# Substitutions in a nanobody against a ribbon-helix-helix protein

The target was a ribbon-helix-helix domain-containing protein from Alphaproteobacteria.

Target sequence: MVKVIKRSLKIAGHSTSISLEEPFWRLLRLAAERQGLGIAALVESIDRTRQGSNLSSAVRVHLLEWMMAEGAIILPDED

Starting nanobody, numbered sequentially rather than by an antibody scheme: EVQLVESGGGVVQPGGSLRLSCAASGFTISNYRMSWVRQAPGKGPEWVSSITALVGKTLYADSVKGRFTISRDNSKNTLYLQMNSLRPEDTALYYCARDIFVPGKFLPLVSSQGTLVTVSS

Backbone model:
């Protein structure tokens, strides 16, 4: 059973909570590190560009897309 | 303190070769996605090539595939672009960048000033 961990971050002057499973917290820390960003700054960037999804979901999607853009995983094209 | 300094530009005839270098200070180059970008006179920036942070995958614009090779030397903390079979349309200011991932966008946080490459007879 994968534990969900809730943490509060200060985003644009407000405390915002996100809930991520432990592997996603590890991946978020890595993504922030490899881009030279603080975790809050990376999450703020994701928050600015999400379209109506909740923030935790947007973070998980962003991490998947980052891994694909890095060439670390490959999703085959549909069709 | 974070700096990128490029070199190796110049004038070369069509079909010639040049190797650009980009020395990094203040960070370890192999930990970041690094890119080459060019800007031709009167045009906007054009992405040329990248090497990714996690696995070191090399990526190229269609216009340079098979002619240009991106690489890095971790012991010298230096990024390279080997440019072969140069054409007049490769004439541009070339610069290197450390970029971040934003889907659908190229957003360099740190870039060099640029070195001019001129390809003409």
């Amino acid at each position: 059973m994968v534990k969900v961990i809730k943490r509060s971050l200060k985003i644009a002057g407000h405390s915002t909570s996100i809930s991520l499973e432990e592997p996603f917290w590890r991946l978020l820390r890595l993504a922030a590190e490899r881009q030279g960003l603080g975790i809050a700054a990376l999450v703020e960037s994701i928050d600015r560009t999400r379209q109506g999804s909740n923030l935790s979901s947007a973070v998980r999607v962003h991490l998947l897309e980052w891994m694909m853009a890095e060439g670390a995983i490959i999703l085959p094209d549909e069709d | 303190e974070v700096q990128l300094v490029e070199s190796g530009g110049g004038v070369v005839q069509p079909g010639g070769s040049l190797r650009l270098s980009c020395a990094a200070s203040g960070f370890t180059i192999s930990n970041y996605r690094m890119s080459w970008v060019r800007q031709a006179p009167g045009k906007g920036p054009e992405w040329v090539s990248s090497i990714t942070a996690l696995v070191g995958k090399t990526l190229y614009a269609d216009s340079v595939k098979g002619r240009f090779t991106i690489s890095r030397d971790n012991s010298k903390n230096t990024l390279y672009l080997q440019m072969n079979s140069l054409r007049p349309e490769d004439t541009a200011l070339y610069y290197c960048a450390r970029d971040i991932f934003v889907p659908g966008k190229f957003l360099p946080l740190v870039s060099s000033q640029g070195t001019l490459v001129t390809v003409s007879s």

All structures and binding outcomes here were predicted by a computational model, and none was measured in an assay.

## Step 1: P103G

Benchmarked against the starting design, the P103G variant ranked higher for predicted binding. Binder Pro103 had grazed target Glu65, whereas glycine lay lightly against target Thr49. Elsewhere, binder Phe106 settled onto target Trp66, Ala69 and Glu70, and binder Leu54 left target Arg34. Proline restricts the backbone, so its removal probably let the loop fit the target helix better. The substitution was carried forward.

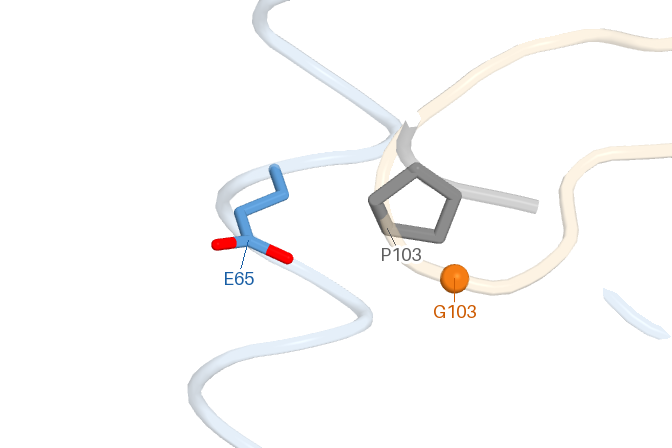
P103G beside target Glu65, with the old side chain in gray, the new one in orange and target residues in blue. Dashes in these pictures mark polar contacts in a single prediction; the discussion ignores those that don't recur across predictions.

## Step 2: L54P

The modeled complex suggested that L54P greatly loosened binding relative to the best design so far. Binder Leu54 had rested against target Trp66 and Glu70, with a hydrogen bond from its backbone to Glu70. The variant could not be placed reliably on the target. Proline lacks both an amide hydrogen and leucine's reach, so either interaction may have suffered. Leu54 was retained.

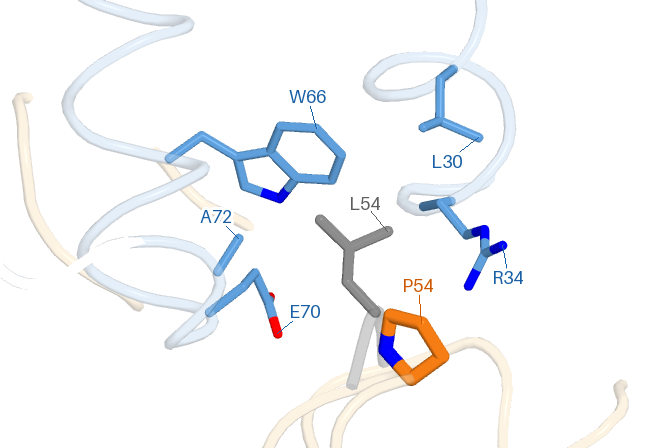
L54P with target Leu30, Arg34, Trp66, Glu70 and Ala72.

## Step 3: Y32N

The change was Y32N, and the binder's predicted hold became looser. Binder Tyr32 had covered target Arg34, Gln35 and Gly36, where a helix gives way to a loop. Asparagine kept only a marginal contact with Arg34 and was probably too short to span this patch. Tyrosine stayed.

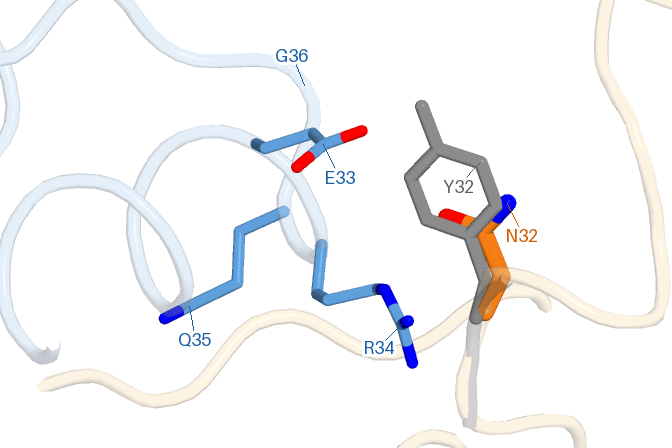
Y32N with target Glu33, Arg34, Gln35 and Gly36.

## Step 4: R33K

The R33K variant showed essentially unchanged predicted binding. Binder Arg33 had formed a salt bridge with target Glu70 and a hydrogen bond to the backbone of target Ala69, while lysine scarcely reached Glu70. Binder Asn31 and Leu54 gained contacts with target Arg34 and Met67, respectively, and binder Ile100 lost target Leu37. Either the new packing compensated or arginine's polar bonds had contributed little. The substitution was not adopted.

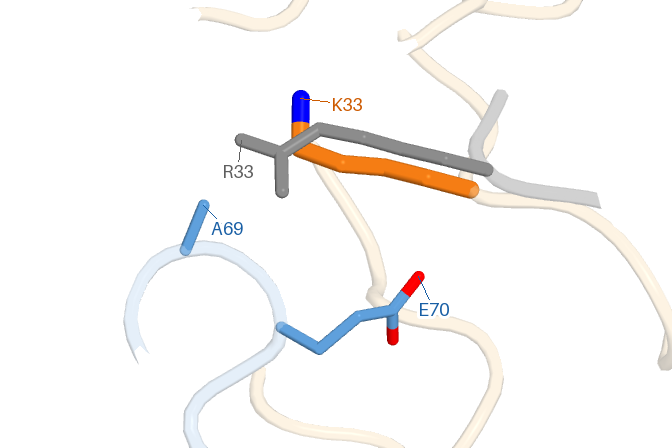
R33K beside target Ala69 and Glu70.

## Step 5: I100K

The computed consequence of I100K was greatly weakened binding. Binder Ile100 had lain against target Gln35 and Leu37, and the lysine variant yielded no dependable binding geometry. A charged group is costly to strip of water, which plausibly made it a poor neighbor for the target's nonpolar leucine. Ile100 was kept.

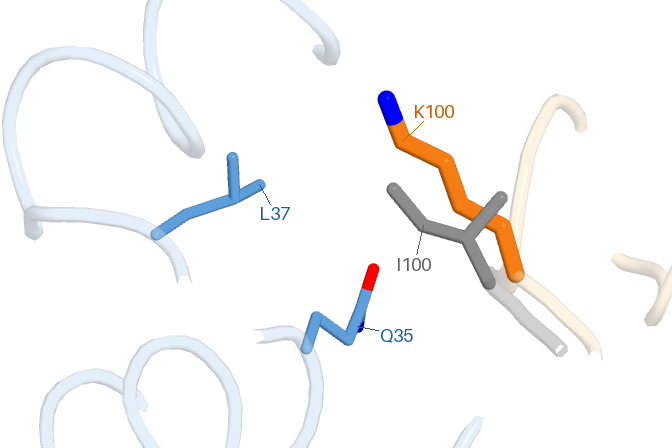
I100K beside target Gln35 and Leu37.

## Step 6: F101H

Following F101H, predicted binding was reduced. Binder Phe101 had nestled among target His62, Glu65, Trp66 and Ala69, with a hydrogen bond from its backbone to target Gln35. Histidine kept all but the Ala69 contact, while binder Ile100 lost target Gln35 and binder Phe106 lost target Glu70. The smaller, more polar ring probably suited this helical surface less well, and it was set aside.

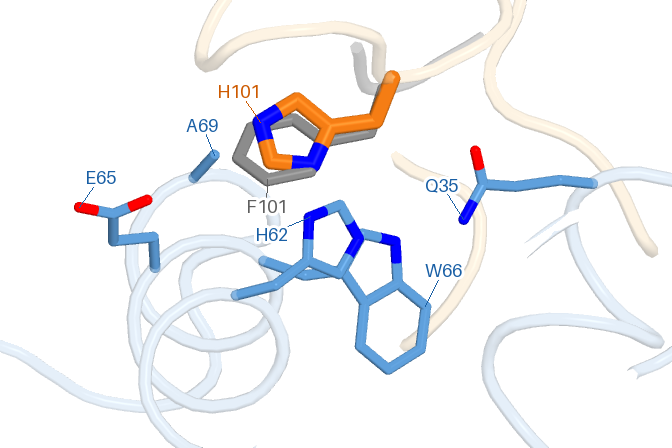
F101H among target Gln35, His62, Glu65, Trp66 and Ala69.

## Step 7: R98Y

Against the best design so far, the R98Y variant ranked far lower for predicted binding. Binder Arg98 had only brushed target Gln35, yet the variant's position on the target became uncertain. Direct contacts did not explain so large a loss. Arg98 sat at the base of the binder's third hypervariable loop and may have supported its shape. It was left in place.

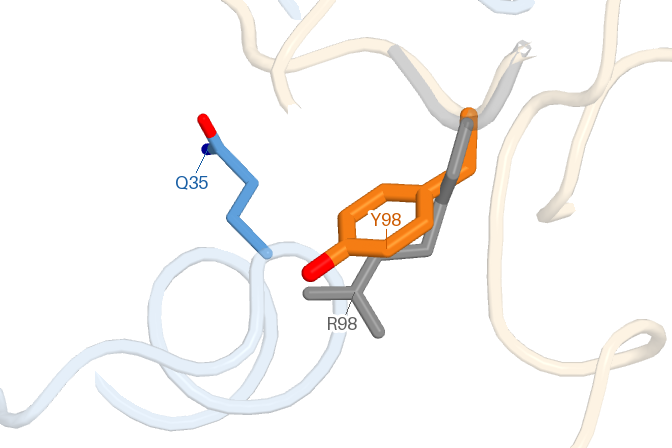
R98Y near target Gln35.

## Step 8: L109A

Modeling suggested that L109A tightened binding relative to the best design so far. Neither leucine nor alanine at binder position 109 touched the target consistently, and the only contact change was that binder Ile100 lost target Leu37. The contacts therefore left the gain unexplained, although an indirect effect on the loop was possible. L109A was carried forward with P103G.

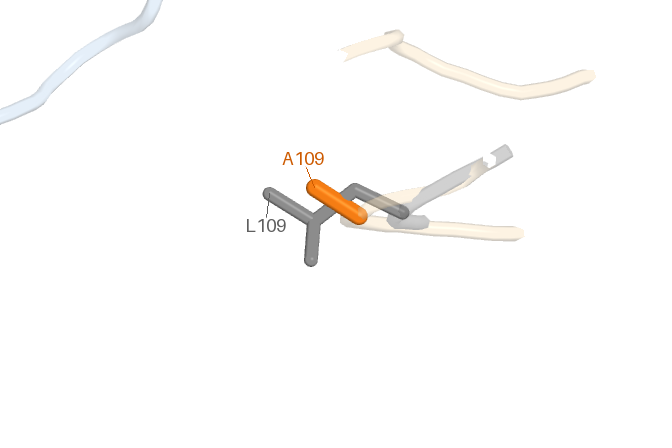
L109A, with no target residue close enough to be drawn.

## Step 9: V55H

With V55H, the binder's predicted hold was neither clearly tighter nor looser. Histidine, like binder Val55, leaned on Ala72 in a target loop, although the hydrogen bond from binder Thr52 to the backbone of target Glu70 disappeared. The site apparently had room for a larger, more polar residue. Valine was retained.

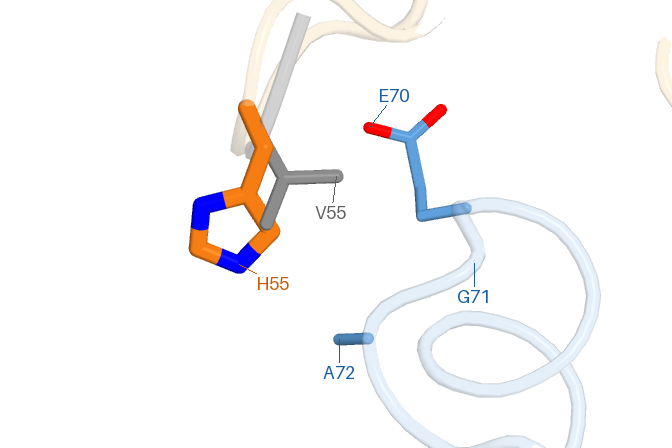
V55H with target Glu70, Gly71 and Ala72.

## Step 10: Y32Q

The Y32Q variant showed about the same predicted binding as the best design so far. Where binder Tyr32 had covered target Arg34, Gln35 and Gly36, glutamine lay against Arg34 and hydrogen-bonded to the target backbone at Glu33 and Gly36. Binder Asn31 and Ile100 picked up target Arg34 and Leu37, respectively, while binder Thr52 lost its hydrogen bond to target Glu70. One methylene longer than asparagine, glutamine seemed able to replace aromatic packing with polar bonds. The substitution was not carried forward.

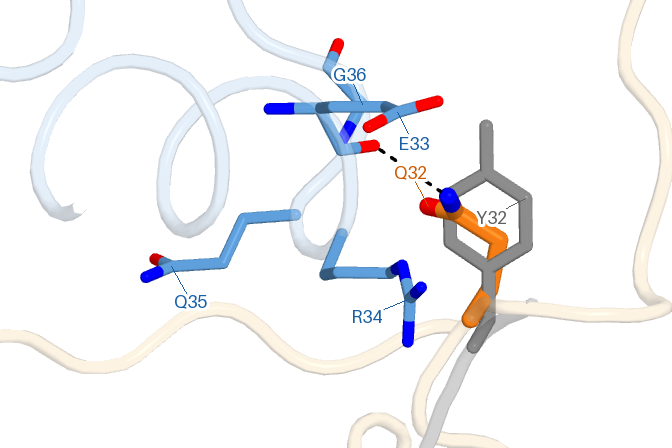
Y32Q with target Glu33, Arg34, Gln35 and Gly36.

## Step 11: F101Y

The predicted consequence of F101Y was preserved binding. Binder Tyr101 kept the backbone hydrogen bond to target Gln35 and the packing against target His62, Glu65 and Trp66, but not Ala69. Histidine had also lost Ala69 and fared worse, so a six-membered aromatic ring probably mattered more than that particular contact. Phenylalanine stayed.

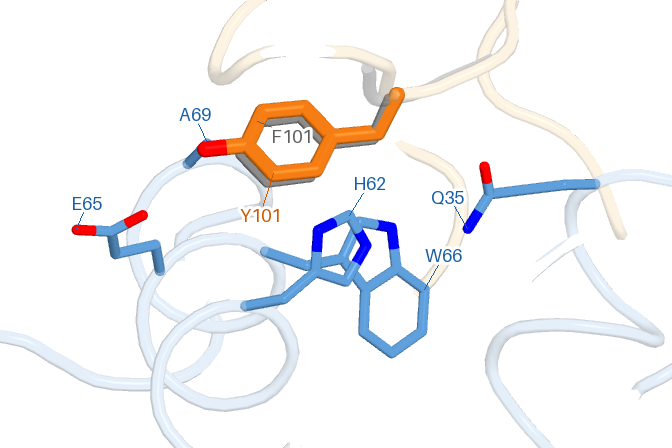
F101Y among target Gln35, His62, Glu65, Trp66 and Ala69.

## Step 12: I100L

Following I100L, computed binding was reduced. In the best design so far, binder Ile100 rested only on target Gln35, whereas leucine also reached target Leu37. The added contact did not account for the decline. Since the residues are isomers, shape was the likelier cause, perhaps because branching next to the backbone helped isoleucine steady the loop. Ile100 was kept.

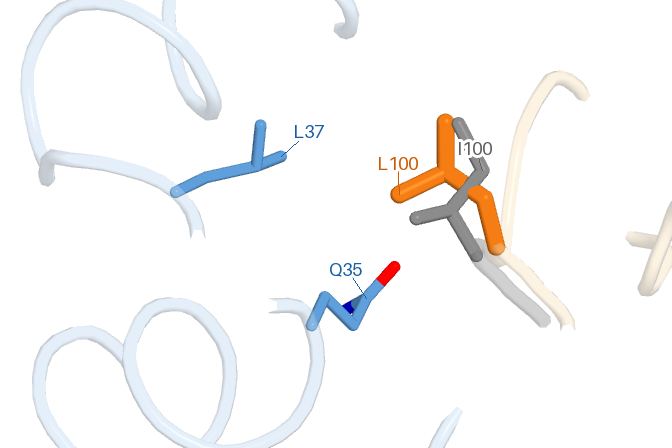
I100L beside target Gln35 and Leu37.

## Step 13: F106V

Compared with the best design so far, the F106V variant ranked about equally for predicted binding. Binder Phe106 had spread across target Trp66, Ala69 and Glu70, but valine merely skimmed Ala69, and binder Leu54 gained target Met67. The ring thus appeared dispensable, which cast doubt on its packing as the source of the gain from P103G. Valine was not adopted.

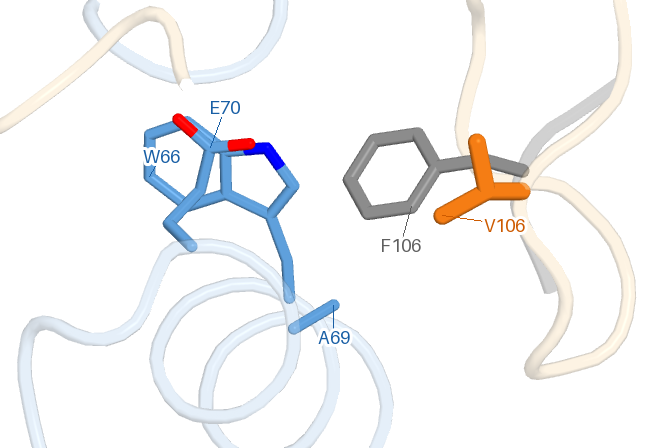
F106V with target Trp66, Ala69 and Glu70.

## Step 14: R33H

The modeled complex indicated that R33H tightened binding over the best design so far. The binder gave up its salt bridge with target Glu70 and its hydrogen bond to the backbone of target Ala69, leaving histidine in faint contact with Glu70. Binder Leu54 and Val55 gained packing against target Arg34 and Gly71, respectively, while the backbone of binder Ala53 lost a hydrogen bond to Arg34. A compact residue may have let the neighboring loop seat better, and exposed salt bridges often contribute little because water competes for both partners. R33H joined P103G and L109A.

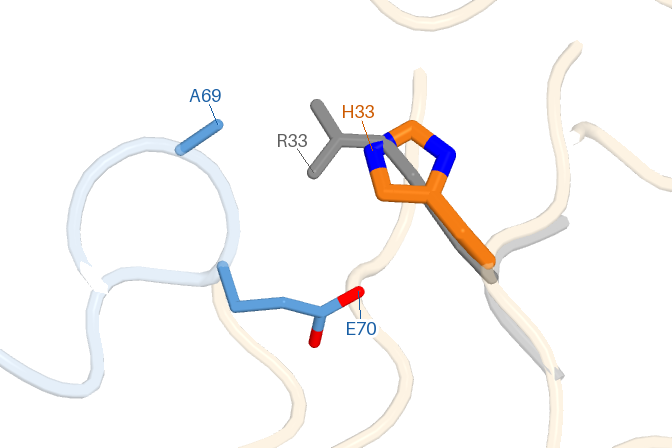
R33H beside target Ala69 and Glu70.

## Step 15: F101H

When F101H was made again, now alongside L109A and R33H, the binder's predicted hold was far looser. Binder Phe101 had still engaged target Gln35, His62, Glu65, Trp66 and Ala69, but this time no trustworthy arrangement emerged for histidine. Without the polar bonds of binder Arg33, the interface may have depended more on the phenyl ring, although that cause was not isolated. Phe101 was retained.

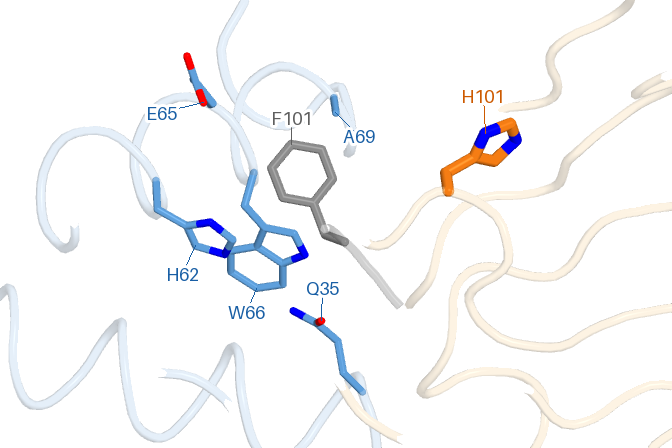
The F101H variant laid onto the earlier design's pose, with target Gln35, His62, Glu65, Trp66 and Ala69.

## Step 16: L54D

The L54D variant showed sharply reduced predicted binding. Binder Leu54 had fitted against target Arg34, Trp66 and Glu70, with its backbone hydrogen-bonded to Glu70, and the variant could not be positioned with confidence. Aspartate would have removed nonpolar surface and brought a negative charge near Glu70. Since it retains the amide hydrogen that proline lacks, the two results together pointed to the leucine side chain as important. Leucine stayed.

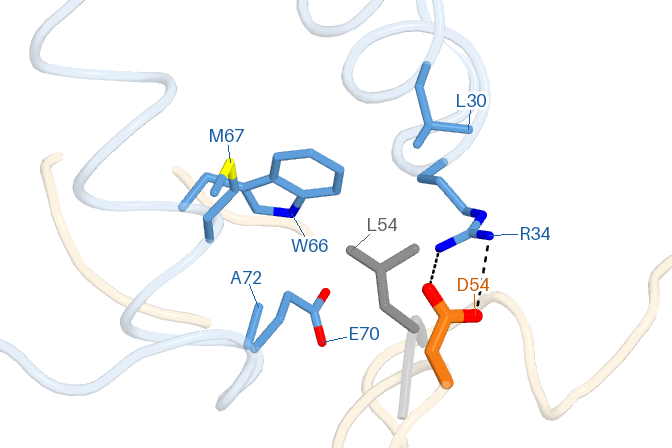
L54D with target Leu30, Arg34, Trp66, Met67, Glu70 and Ala72.

## Step 17: I100F

The modeled consequence of I100F was much weaker binding. Binder Ile100 by now contacted both target Gln35 and Leu37, whereas phenylalanine made only glancing contact with Gln35. The rigid ring probably could not fit the same space, suggesting, as leucine had, that hydrophobicity alone was insufficient. The substitution was discarded.

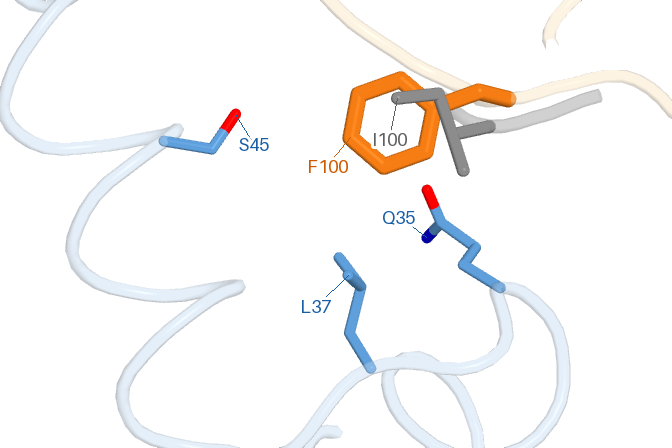
I100F with target Gln35, Leu37 and Ser45.

## Step 18: G103D

Following G103D, predicted binding was essentially unaltered. Aspartate settled against target Thr49, which binder Gly103 had hardly reached. The position evidently tolerated a charged side chain, but the extra contact brought no clear benefit, and glycine was kept.

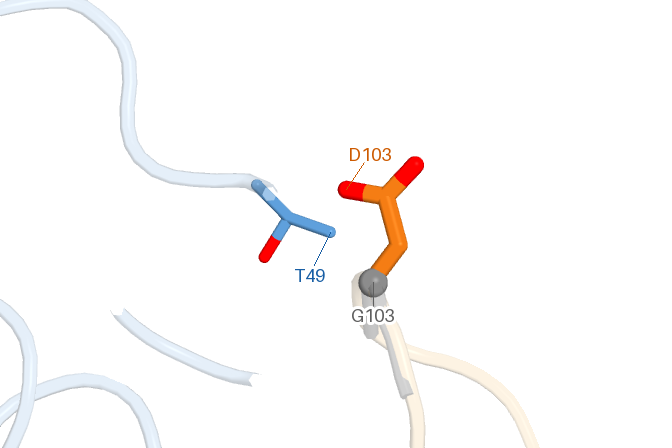
G103D near target Thr49.

## Step 19: G103S

Benchmarked against the best design so far, the G103S variant ranked about level for predicted binding. Serine, like binder Gly103, only grazed target Thr49, and binder Leu54 lost its contact with target Arg34. With glycine, aspartate and serine all comparable, the earlier gain probably came from removing proline rather than from anything peculiar to glycine. Gly103 remained.

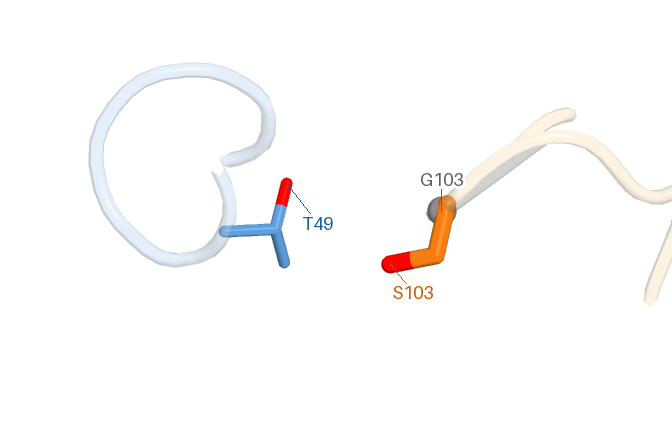
G103S near target Thr49.

## The final design and the target's preferences

The best design overall carried R33H, P103G and L109A. It ranked far above the starting nanobody for predicted binding, and its interface was modeled with moderate confidence.

Final sequence: EVQLVESGGGVVQPGGSLRLSCAASGFTISNYHMSWVRQAPGKGPEWVSSITALVGKTLYADSVKGRFTISRDNSKNTLYLQMNSLRPEDTALYYCARDIFVGGKFLPAVSSQGTLVTVSS

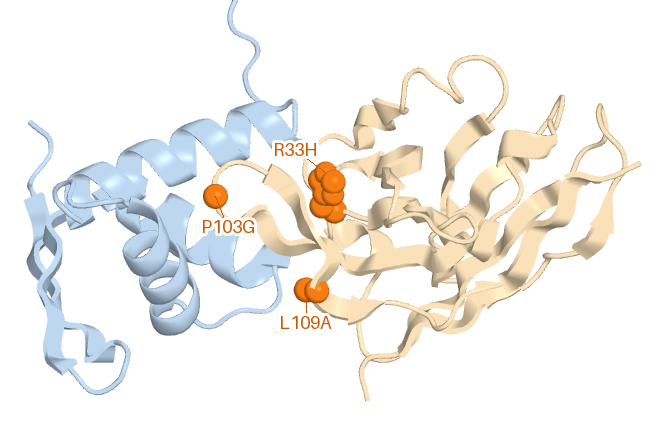
The whole final complex, with the target in pale blue, the binder in pale orange and side chains that differ from the start as orange spheres.

The predictions favored a binder that laid well-fitted nonpolar side chains across two stretches of the target, Arg34 to Leu37 and His62 to Ala72. Binder positions 54, 100 and 101 appeared to carry the interface, preferring leucine, isoleucine and a phenylalanine or tyrosine ring, respectively. Hydrogen bonds accompanied this packing, from binder residues 52 to 54 to target Glu70 and from the backbone of binder Phe101 to target Gln35. Binder position 32 seemed to need reach, which either tyrosine or glutamine supplied.

Around this core of the binder, the predictions favored histidine at 33 over a salt-bridging arginine, arginine at 98, alanine at 109, and glycine, serine or aspartate at 103. Positions 55 and 106 each tolerated the one alternative tried. The models argued against proline at 54 or 103, charge at 54 or 100, leucine or phenylalanine at 100, histidine at 101, asparagine at 32 and tyrosine at 98.